# A nanobody against a DUF3658 domain

The starting design is a 113-residue nanobody (VHH) that lies across a largely helical face of a DUF3658 domain-containing protein from Burkholderiaceae. All structures and outcomes here come from computation, not from experiment.

Target: MTSRQEQAVQSLNAAQLQQIDEAIMRNVISNWRKVSRVVGTALVENSEHIKDIPDLFYAQRIGMLAAAGKLEITGDALDIRHTEVRLPTKA

Starting design: QVQLQESGGGLVQAGGSLRLSCAASGNIDDFELMGWYRQAPGKEREFVAAIFEDGDALYADSVKGRFTISRDNAKNTVYLQMNSLKPEDTAVYYCASFFGGYWGQGTQVTVSS

Predicted starting complex, target first:
């Protein structure tokens, strides 16, 4: 993580954290999808409003959303190339 | 270390075309999501396009239908084909490794009206 990325994470406010989580959830679907795909798409969608936030921070948010029951996850969220996520099947 | 070298910028008439190239070297894991930002004078850096290693691409709304991003994984090179250029596209274009947090020195694109 670069110095710019560290400073950006430390400067995040509650509205920006919500925007990160919302971008993640917009990119999770009912079928399994790799964390890296969700993270990359969410990061790009936020790139004009929320700059320099690292991919692994988005992955940490995915882990927290999974722990809160907002999405299903197949493994460690930080293993972004192999772990997959989807919307909960239990409605 | 990751090194990103842009080329292909220049002066072009409105409605014209340019093709930007970005040669990447370094840790291949940082190259999964590659693409382009741009920055016009007095403006904030703006996302243009990105492409995943498998060829799936993302575009800013302002460039959809006019710009095409592609990559050659064997050469570790990303391309941006820019068609139907407008004066609003005038900027320094930076190649980026989005997961790595790196970008290059930039290449100037100037679109005259």
């Amino acid at each position: 993580m670069t110095s710019r990325q560290e400073q950006a994470v430390q400067s995040l406010n509650a509205a920006q954290l919500q925007q990160i989580d919302e971008a993640i959830m917009r990119n999770v679907i009912s079928n399994w999808r790799k964390v890296s795909r969700v993270v990359g798409t969410a990061l790009v969608e936020n790139s004009e409003h929320i700059k320099d936030i690292p991919d692994l921070f988005y992955a940490q948010r995915i882990g927290m959303l999974a722990a809160a029951g907002k999405l299903e996850i197949t493994g460690d969220a930080l293993d972004i190339r192999h772990t997959e996520v989807r919307l909960p099947t239990k409605a | 270390q990751v090194q990103l070298q842009e080329s292909g910028g220049g002066l072009v008439q409105a409605g014209g075309s340019l093709r930007l190239s970005c040669a990447a070297s370094g840790n291949i894991d940082d190259f999964e999501l590659m693409g382009w930002y741009r920055q016009a004078p007095g403006k904030e850096r703006e996302f243009v396009a990105a492409i995943f290693e498998d060829g799936d691409a993302l575009y800013a709304d302002s460039v959809k239908g006019r710009f095409t991003i592609s990559r050659d994984n064997a050469k570790n090179t990303v391309y941006l084909q820019m068609n139907s250029l407008k004066p609003e596209d005038t900027a320094v274009y930076y190649c980026a490794s989005f997961f790595g947090g790196y970008w290059g020195q930039g290449t100037q694109v100037t679109v005259s009206s």

Numbering is sequential along each chain, not by an antibody scheme. The binder's Leu33, Phe47, Phe52 and Leu58 cover a helix carrying target Arg37, Gly40, Thr41 and Val44, while Phe99 in CDR3 rests against target Ser36, Gly40, Asp55 and Ile80. Binder Asp54 and Asp56 form salt bridges with target Arg37, and Asp29 and Glu32 engage target Arg81.

Each variant is built on and compared with the baseline, the best design so far. All replacements are in the binder.

## CDR2 and the helical face

Would Phe52 to Leu with Phe99 to Ile make predicted binding worse or better?

Result: Worse. Leu52 keeps target Arg37 but loses Gly40, and Ile99 no longer reaches target Asp55 or Ile80. Glycine leaves a helix surface exposed, and flat rings probably cover this region better than smaller, branched side chains.

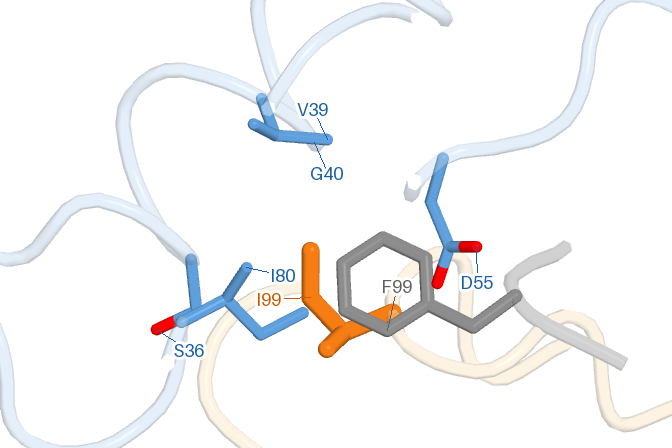
Phe99 to Ile near target Ser36, Gly40, Asp55 and Ile80, with the old side chain gray, the new one orange and target residues blue. Each close-up shows one of several predicted models, with close polar atoms joined by dashes; the text follows the consensus of the predictions, so the two can differ.

How do Phe52 to Ile, Asp54 to Glu and Asp56 to Glu affect the computed favourability of binding?

Result: It drops sharply. The variant cannot be placed reliably on the target. All three positions previously met target Arg37, and keeping both negative charges is not enough in this combination.

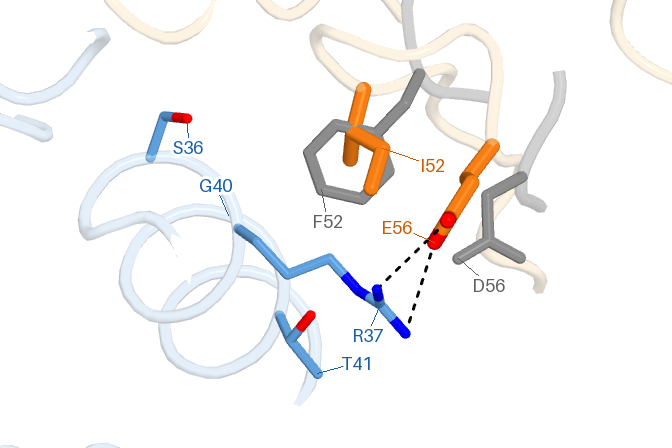
Phe52 to Ile and Asp56 to Glu near target Arg37 and Gly40.

Is a variant with Glu32 to Asp, Phe52 to Trp and Asp56 to Val a predicted improvement or a regression?

Result: Neither; it performs about on par, and the baseline stays. Trp52 adds target Ser36 to its contacts with Arg37 and Gly40. The shorter Asp32 loses its bonds to target Ser36 and Arg81, and Val56 cannot form a salt bridge with Arg37. Gains and losses may cancel.

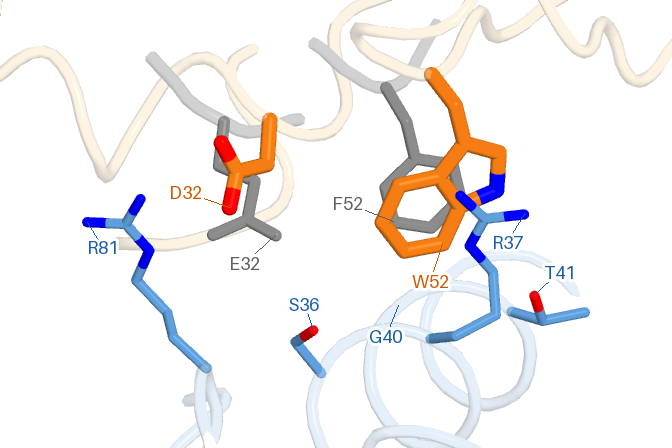
Phe52 to Trp and Glu32 to Asp near target Ser36, Arg37 and Arg81.

Do Leu33 to Val, Phe52 to Ile and Gly101 to Asn give better predicted affinity?

Result: No, poorer affinity. Val33 still meets target Gly40, but Ile52 trades Gly40 for Thr41, and Asn101 only grazes target Gln5. Thinner coverage of the glycine is a plausible cause.

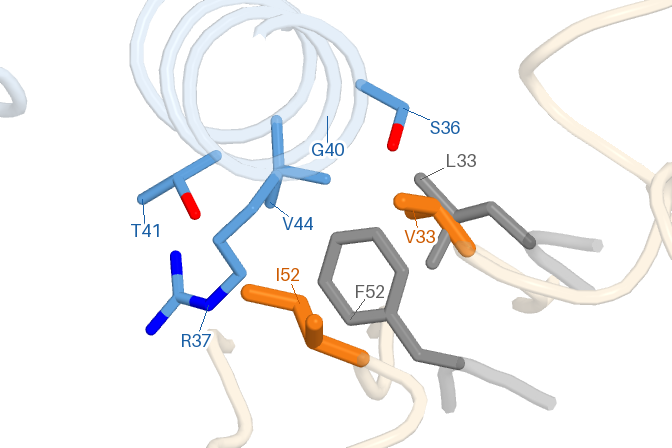
Phe52 to Ile and Leu33 to Val near target Arg37, Gly40 and Thr41.

Would Phe52 to Gln with Asp54 to Tyr weaken or strengthen modelled binding?

Result: Weaken it greatly, leaving no dependable binding position. The pair removes both a ring that lay against target Arg37 and a charge that paired with it, and either loss could matter.

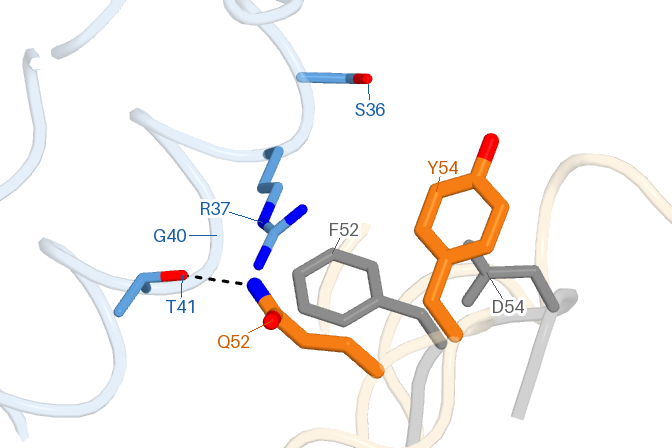
Phe52 to Gln and Asp54 to Tyr near target Arg37 and Gly40.

What happens to the predicted favourability of binding with Asp29 to Pro, Phe52 to Leu and Asp56 to Asn?

Result: It falls steeply, and the complex is too uncertain for contacts to be read. Proline constrains a backbone that hydrogen-bonded to target Arg81, while the other replacements take a ring and a charge away from Arg37.

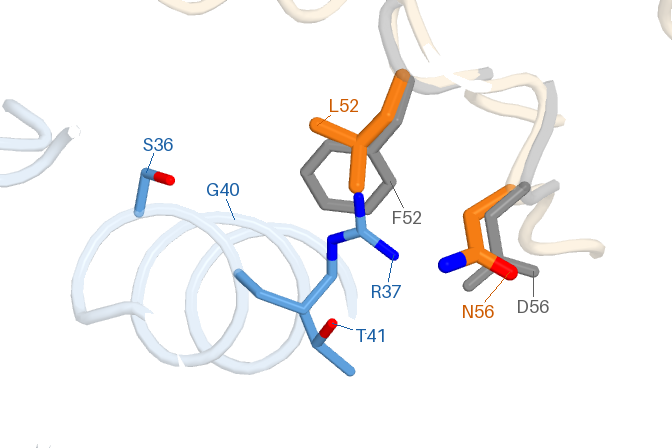
Phe52 to Leu and Asp56 to Asn near target Arg37 and Gly40, with the variant laid onto the earlier design's pose.

Is Asp29 to Glu with Phe52 to Trp a computed improvement or a regression?

Result: An improvement, and both replacements enter the baseline. The longer Glu29 keeps the backbone hydrogen bond to target Arg81 and adds a salt bridge. Trp52 spreads its larger ring system over target Ser36, Arg37 and Gly40. Either or both may account for the gain.

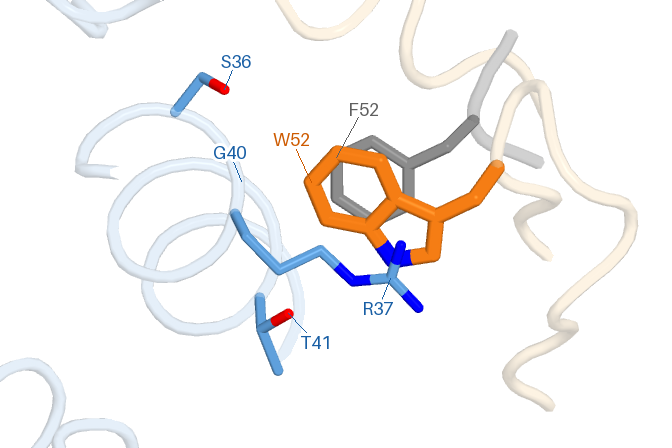
Phe52 to Trp near target Ser36, Arg37 and Gly40.

## Around target Val44 and Arg81

Does Leu58 to Tyr with Gly100 to Glu raise expected affinity?

Result: No, it lowers it. Tyr58 adds target Thr41 to its Val44 contact, but Glu100 loses the backbone hydrogen bond that Gly100 makes to target Asp55 in the baseline. Binder Phe99 also slips off target Val39, so a CDR3 disturbance may outweigh the added packing.

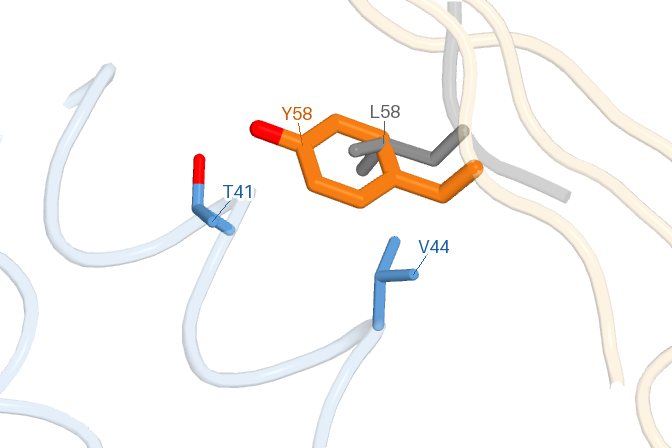
Leu58 to Tyr near target Thr41 and Val44.

Would Glu32 to Arg, Asp56 to Pro and Gly100 to Lys make predicted binding worse or better?

Result: Far worse, with no credible docked arrangement. Arg32 puts a positive charge where glutamate paired with target Arg81, which may cause repulsion. Pro56 also removes a partner of target Arg37, and Lys100 replaces a flexible glycine beside target Asp55.

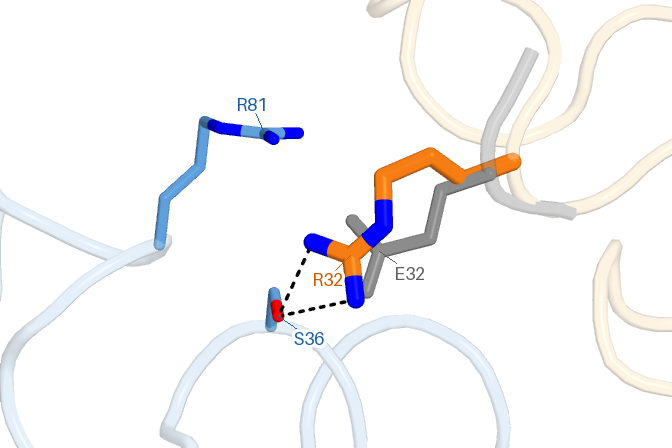
Glu32 to Arg near target Ser36 and Arg81.

How do Leu33 to Gln and Asp54 to Thr affect the modelled favourability of binding?

Result: It goes down a long way, and the binder's placement becomes uncertain. Gln33 brings a polar amide to the position that covered target Gly40, while Thr54 has no charge to offer target Arg37.

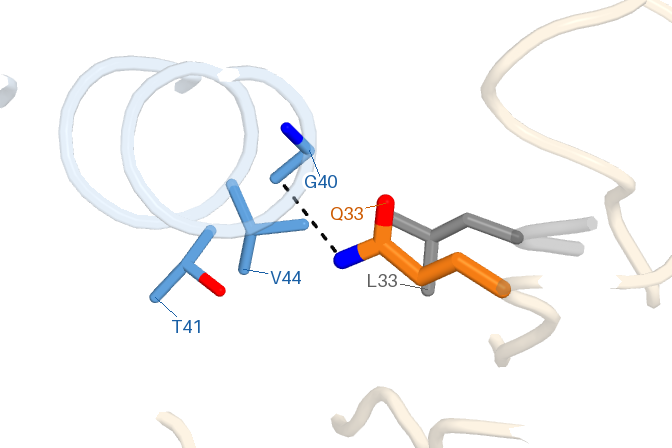
Leu33 to Gln near target Gly40, Thr41 and Val44.

Is Asp56 to Val with Leu58 to Tyr a predicted improvement or a regression?

Result: An improvement, and both are carried forward. Val56 gives up its salt bridge to target Arg37, so that bridge appears dispensable with Asp54 present. Tyr58 sits against target Val44 as leucine did, while binder Leu33 newly reaches Val44 and Phe47 reaches target Ser47. Closer seating along the helix may explain the gain.

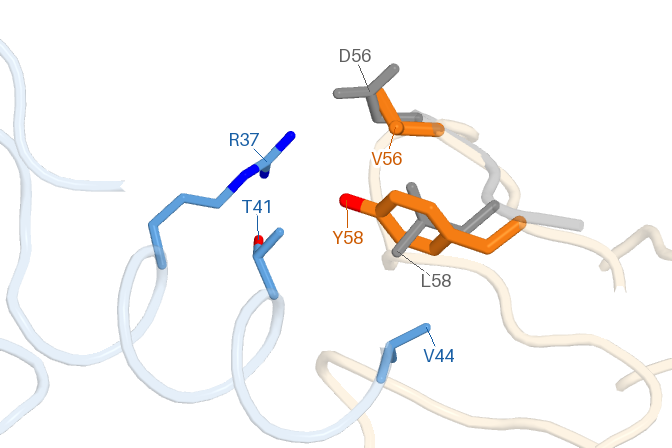
Leu58 to Tyr and Asp56 to Val near target Arg37, Thr41 and Val44.

## The CDR1 and CDR3 edges

Does Phe31 to Leu with Gly100 to Glu give better computed affinity?

Result: No, poorer affinity. Position 31 has no lasting target contact with either side chain. Glu100 exchanges the backbone bond to target Asp55 for a salt bridge with Arg81, and binder Glu29 loses its hold on that arginine. The new bridge seems a poor trade.

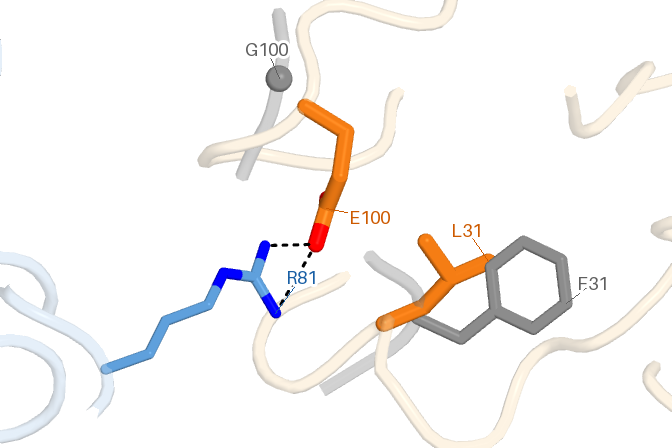
Gly100 to Glu and Phe31 to Leu with target Arg81, the old binder laid onto the new pose.

Would Asp30 to Leu, Gly100 to Glu and Gly101 to Arg worsen or improve predicted binding?

Result: Improve it, and all three join the baseline. Leu30 drops the salt bridge that Asp30 makes with target Arg81 in the baseline, and Arg101 only brushes target Gln5. This time Glu100 keeps the backbone bond to target Asp55. Binder Ala50 gains target Val44 and Tyr58 gains Thr41, though the contacts do not show which replacement is responsible.

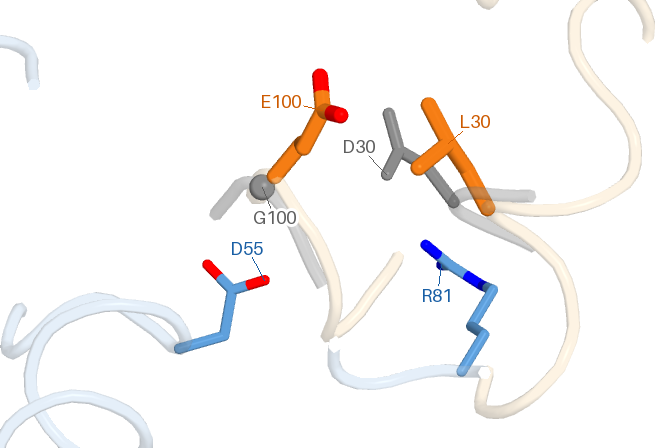
Gly100 to Glu and Asp30 to Leu near target Asp55 and Arg81.

How does the expected favourability of binding respond to Asp54 to Tyr with Arg101 to Asn?

Result: It drops sharply. Tyr54 hydrogen-bonds to target Arg37 and lies against it, but the last salt bridge to that arginine is gone. Asn101 stays as marginal to target Gln5 as Arg101 was. The lost charge pair is the likelier cause, although it is not isolated.

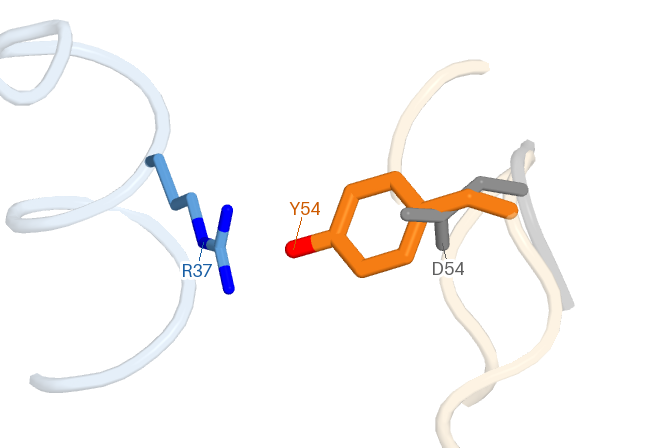
Asp54 to Tyr beside target Arg37.

## The aromatic centre and its rim

Is Leu30 to Phe with Trp52 to Phe a modelled improvement or a regression?

Result: A large regression. Phe30 gains packing against target Arg81, and Phe52 meets target Arg37 and Gly40 just as Trp52 does in the baseline. However, binder Glu32 loses its Arg81 salt bridge, and Leu33 and Ala50 leave target Val44. Either new ring could be altering how the binder sits.

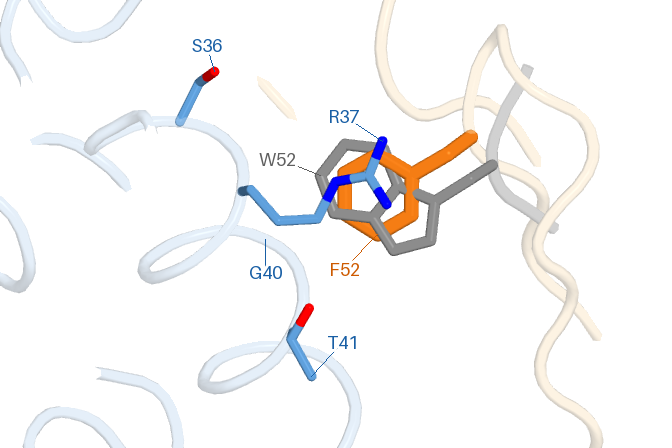
Trp52 to Phe near target Arg37 and Gly40.

Do Leu33 to Met, Phe99 to Leu and Glu100 to Val give better predicted affinity?

Result: No, much poorer affinity. Met33 preserves the contacts with target Gly40 and Val44. Leu99 keeps only target Ser36, giving up Val39, Gly40, Asp55 and Ile80, and Val100 loses the backbone bond to Asp55. The loss of CDR3's grip probably dominates.

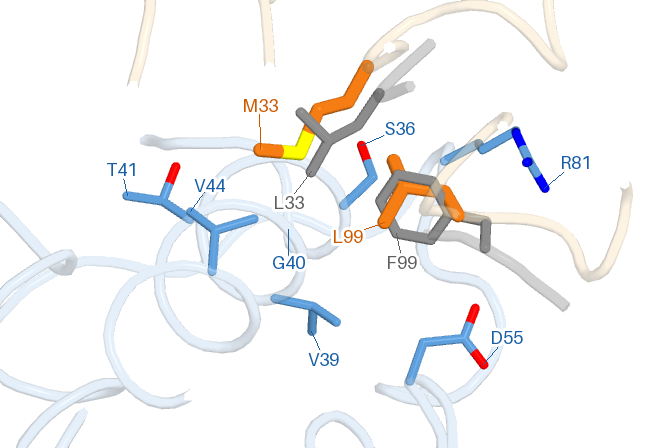
Phe99 to Leu and Leu33 to Met near target Ser36, Val39, Gly40, Val44 and Asp55.

Would Glu29 to Asp with Arg101 to Gly make computed binding worse or better?

Result: Worse. Asp29 retains the packing and backbone hydrogen bond with target Arg81, and Gly101 gives up only a glancing touch on target Gln5. These contacts do not explain the decline.

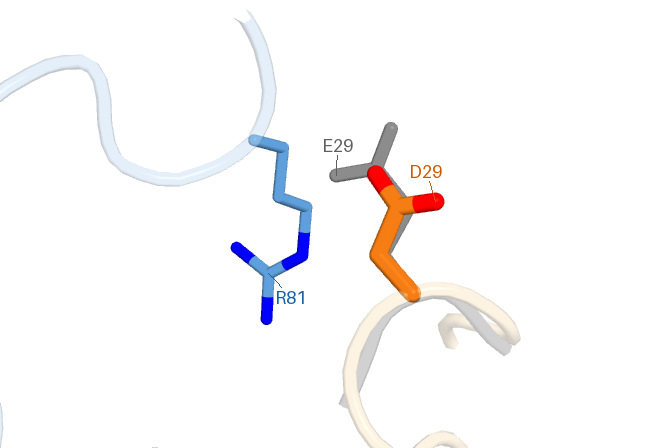
Glu29 to Asp beside target Arg81.

## The final interface

The best design carries Asp29 to Glu, Asp30 to Leu, Phe52 to Trp, Asp56 to Val, Leu58 to Tyr, Gly100 to Glu and Gly101 to Arg. It is predicted to bind far better than the start, with a confidently modelled interface.

Final design: QVQLQESGGGLVQAGGSLRLSCAASGNIELFELMGWYRQAPGKEREFVAAIWEDGVAYYADSVKGRFTISRDNAKNTVYLQMNSLKPEDTAVYYCASFFERYWGQGTQVTVSS

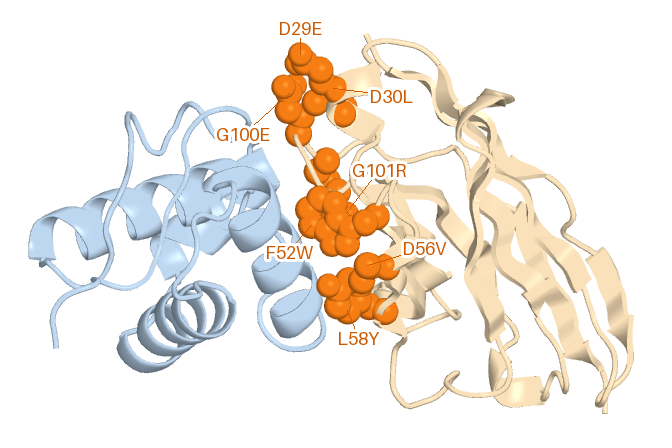
The whole final complex, with the target pale blue, the binder pale orange and the side chains that differ from the start as orange spheres.

## What this target wants

The predictions favor large aromatic side chains around target Gly40: Trp at binder position 52, lying against Arg37, and Phe at 99, reaching Val39 and Ile80. Binder Leu33, Phe47, Ala50, Tyr58 and Phe98 provide a largely nonpolar covering for target Val44.

They also favor selected acids opposite the target's arginines: Asp54 for Arg37, and Glu29 and Glu32 near Arg81. Every variant replacing Asp54 fares far worse, whereas the acids at 30 and 56 can give way to Leu and Val. At position 100, the backbone bond to target Asp55 seems more important than the side chain. Arg101 accompanies the best design without a clear contact role.

The modelled results argue against nonaromatic residues at 52 or 99, replacing Asp54 or Leu33, and a positive charge at 32. Because every variant combines replacements, these preferences are inferences from patterns across the series.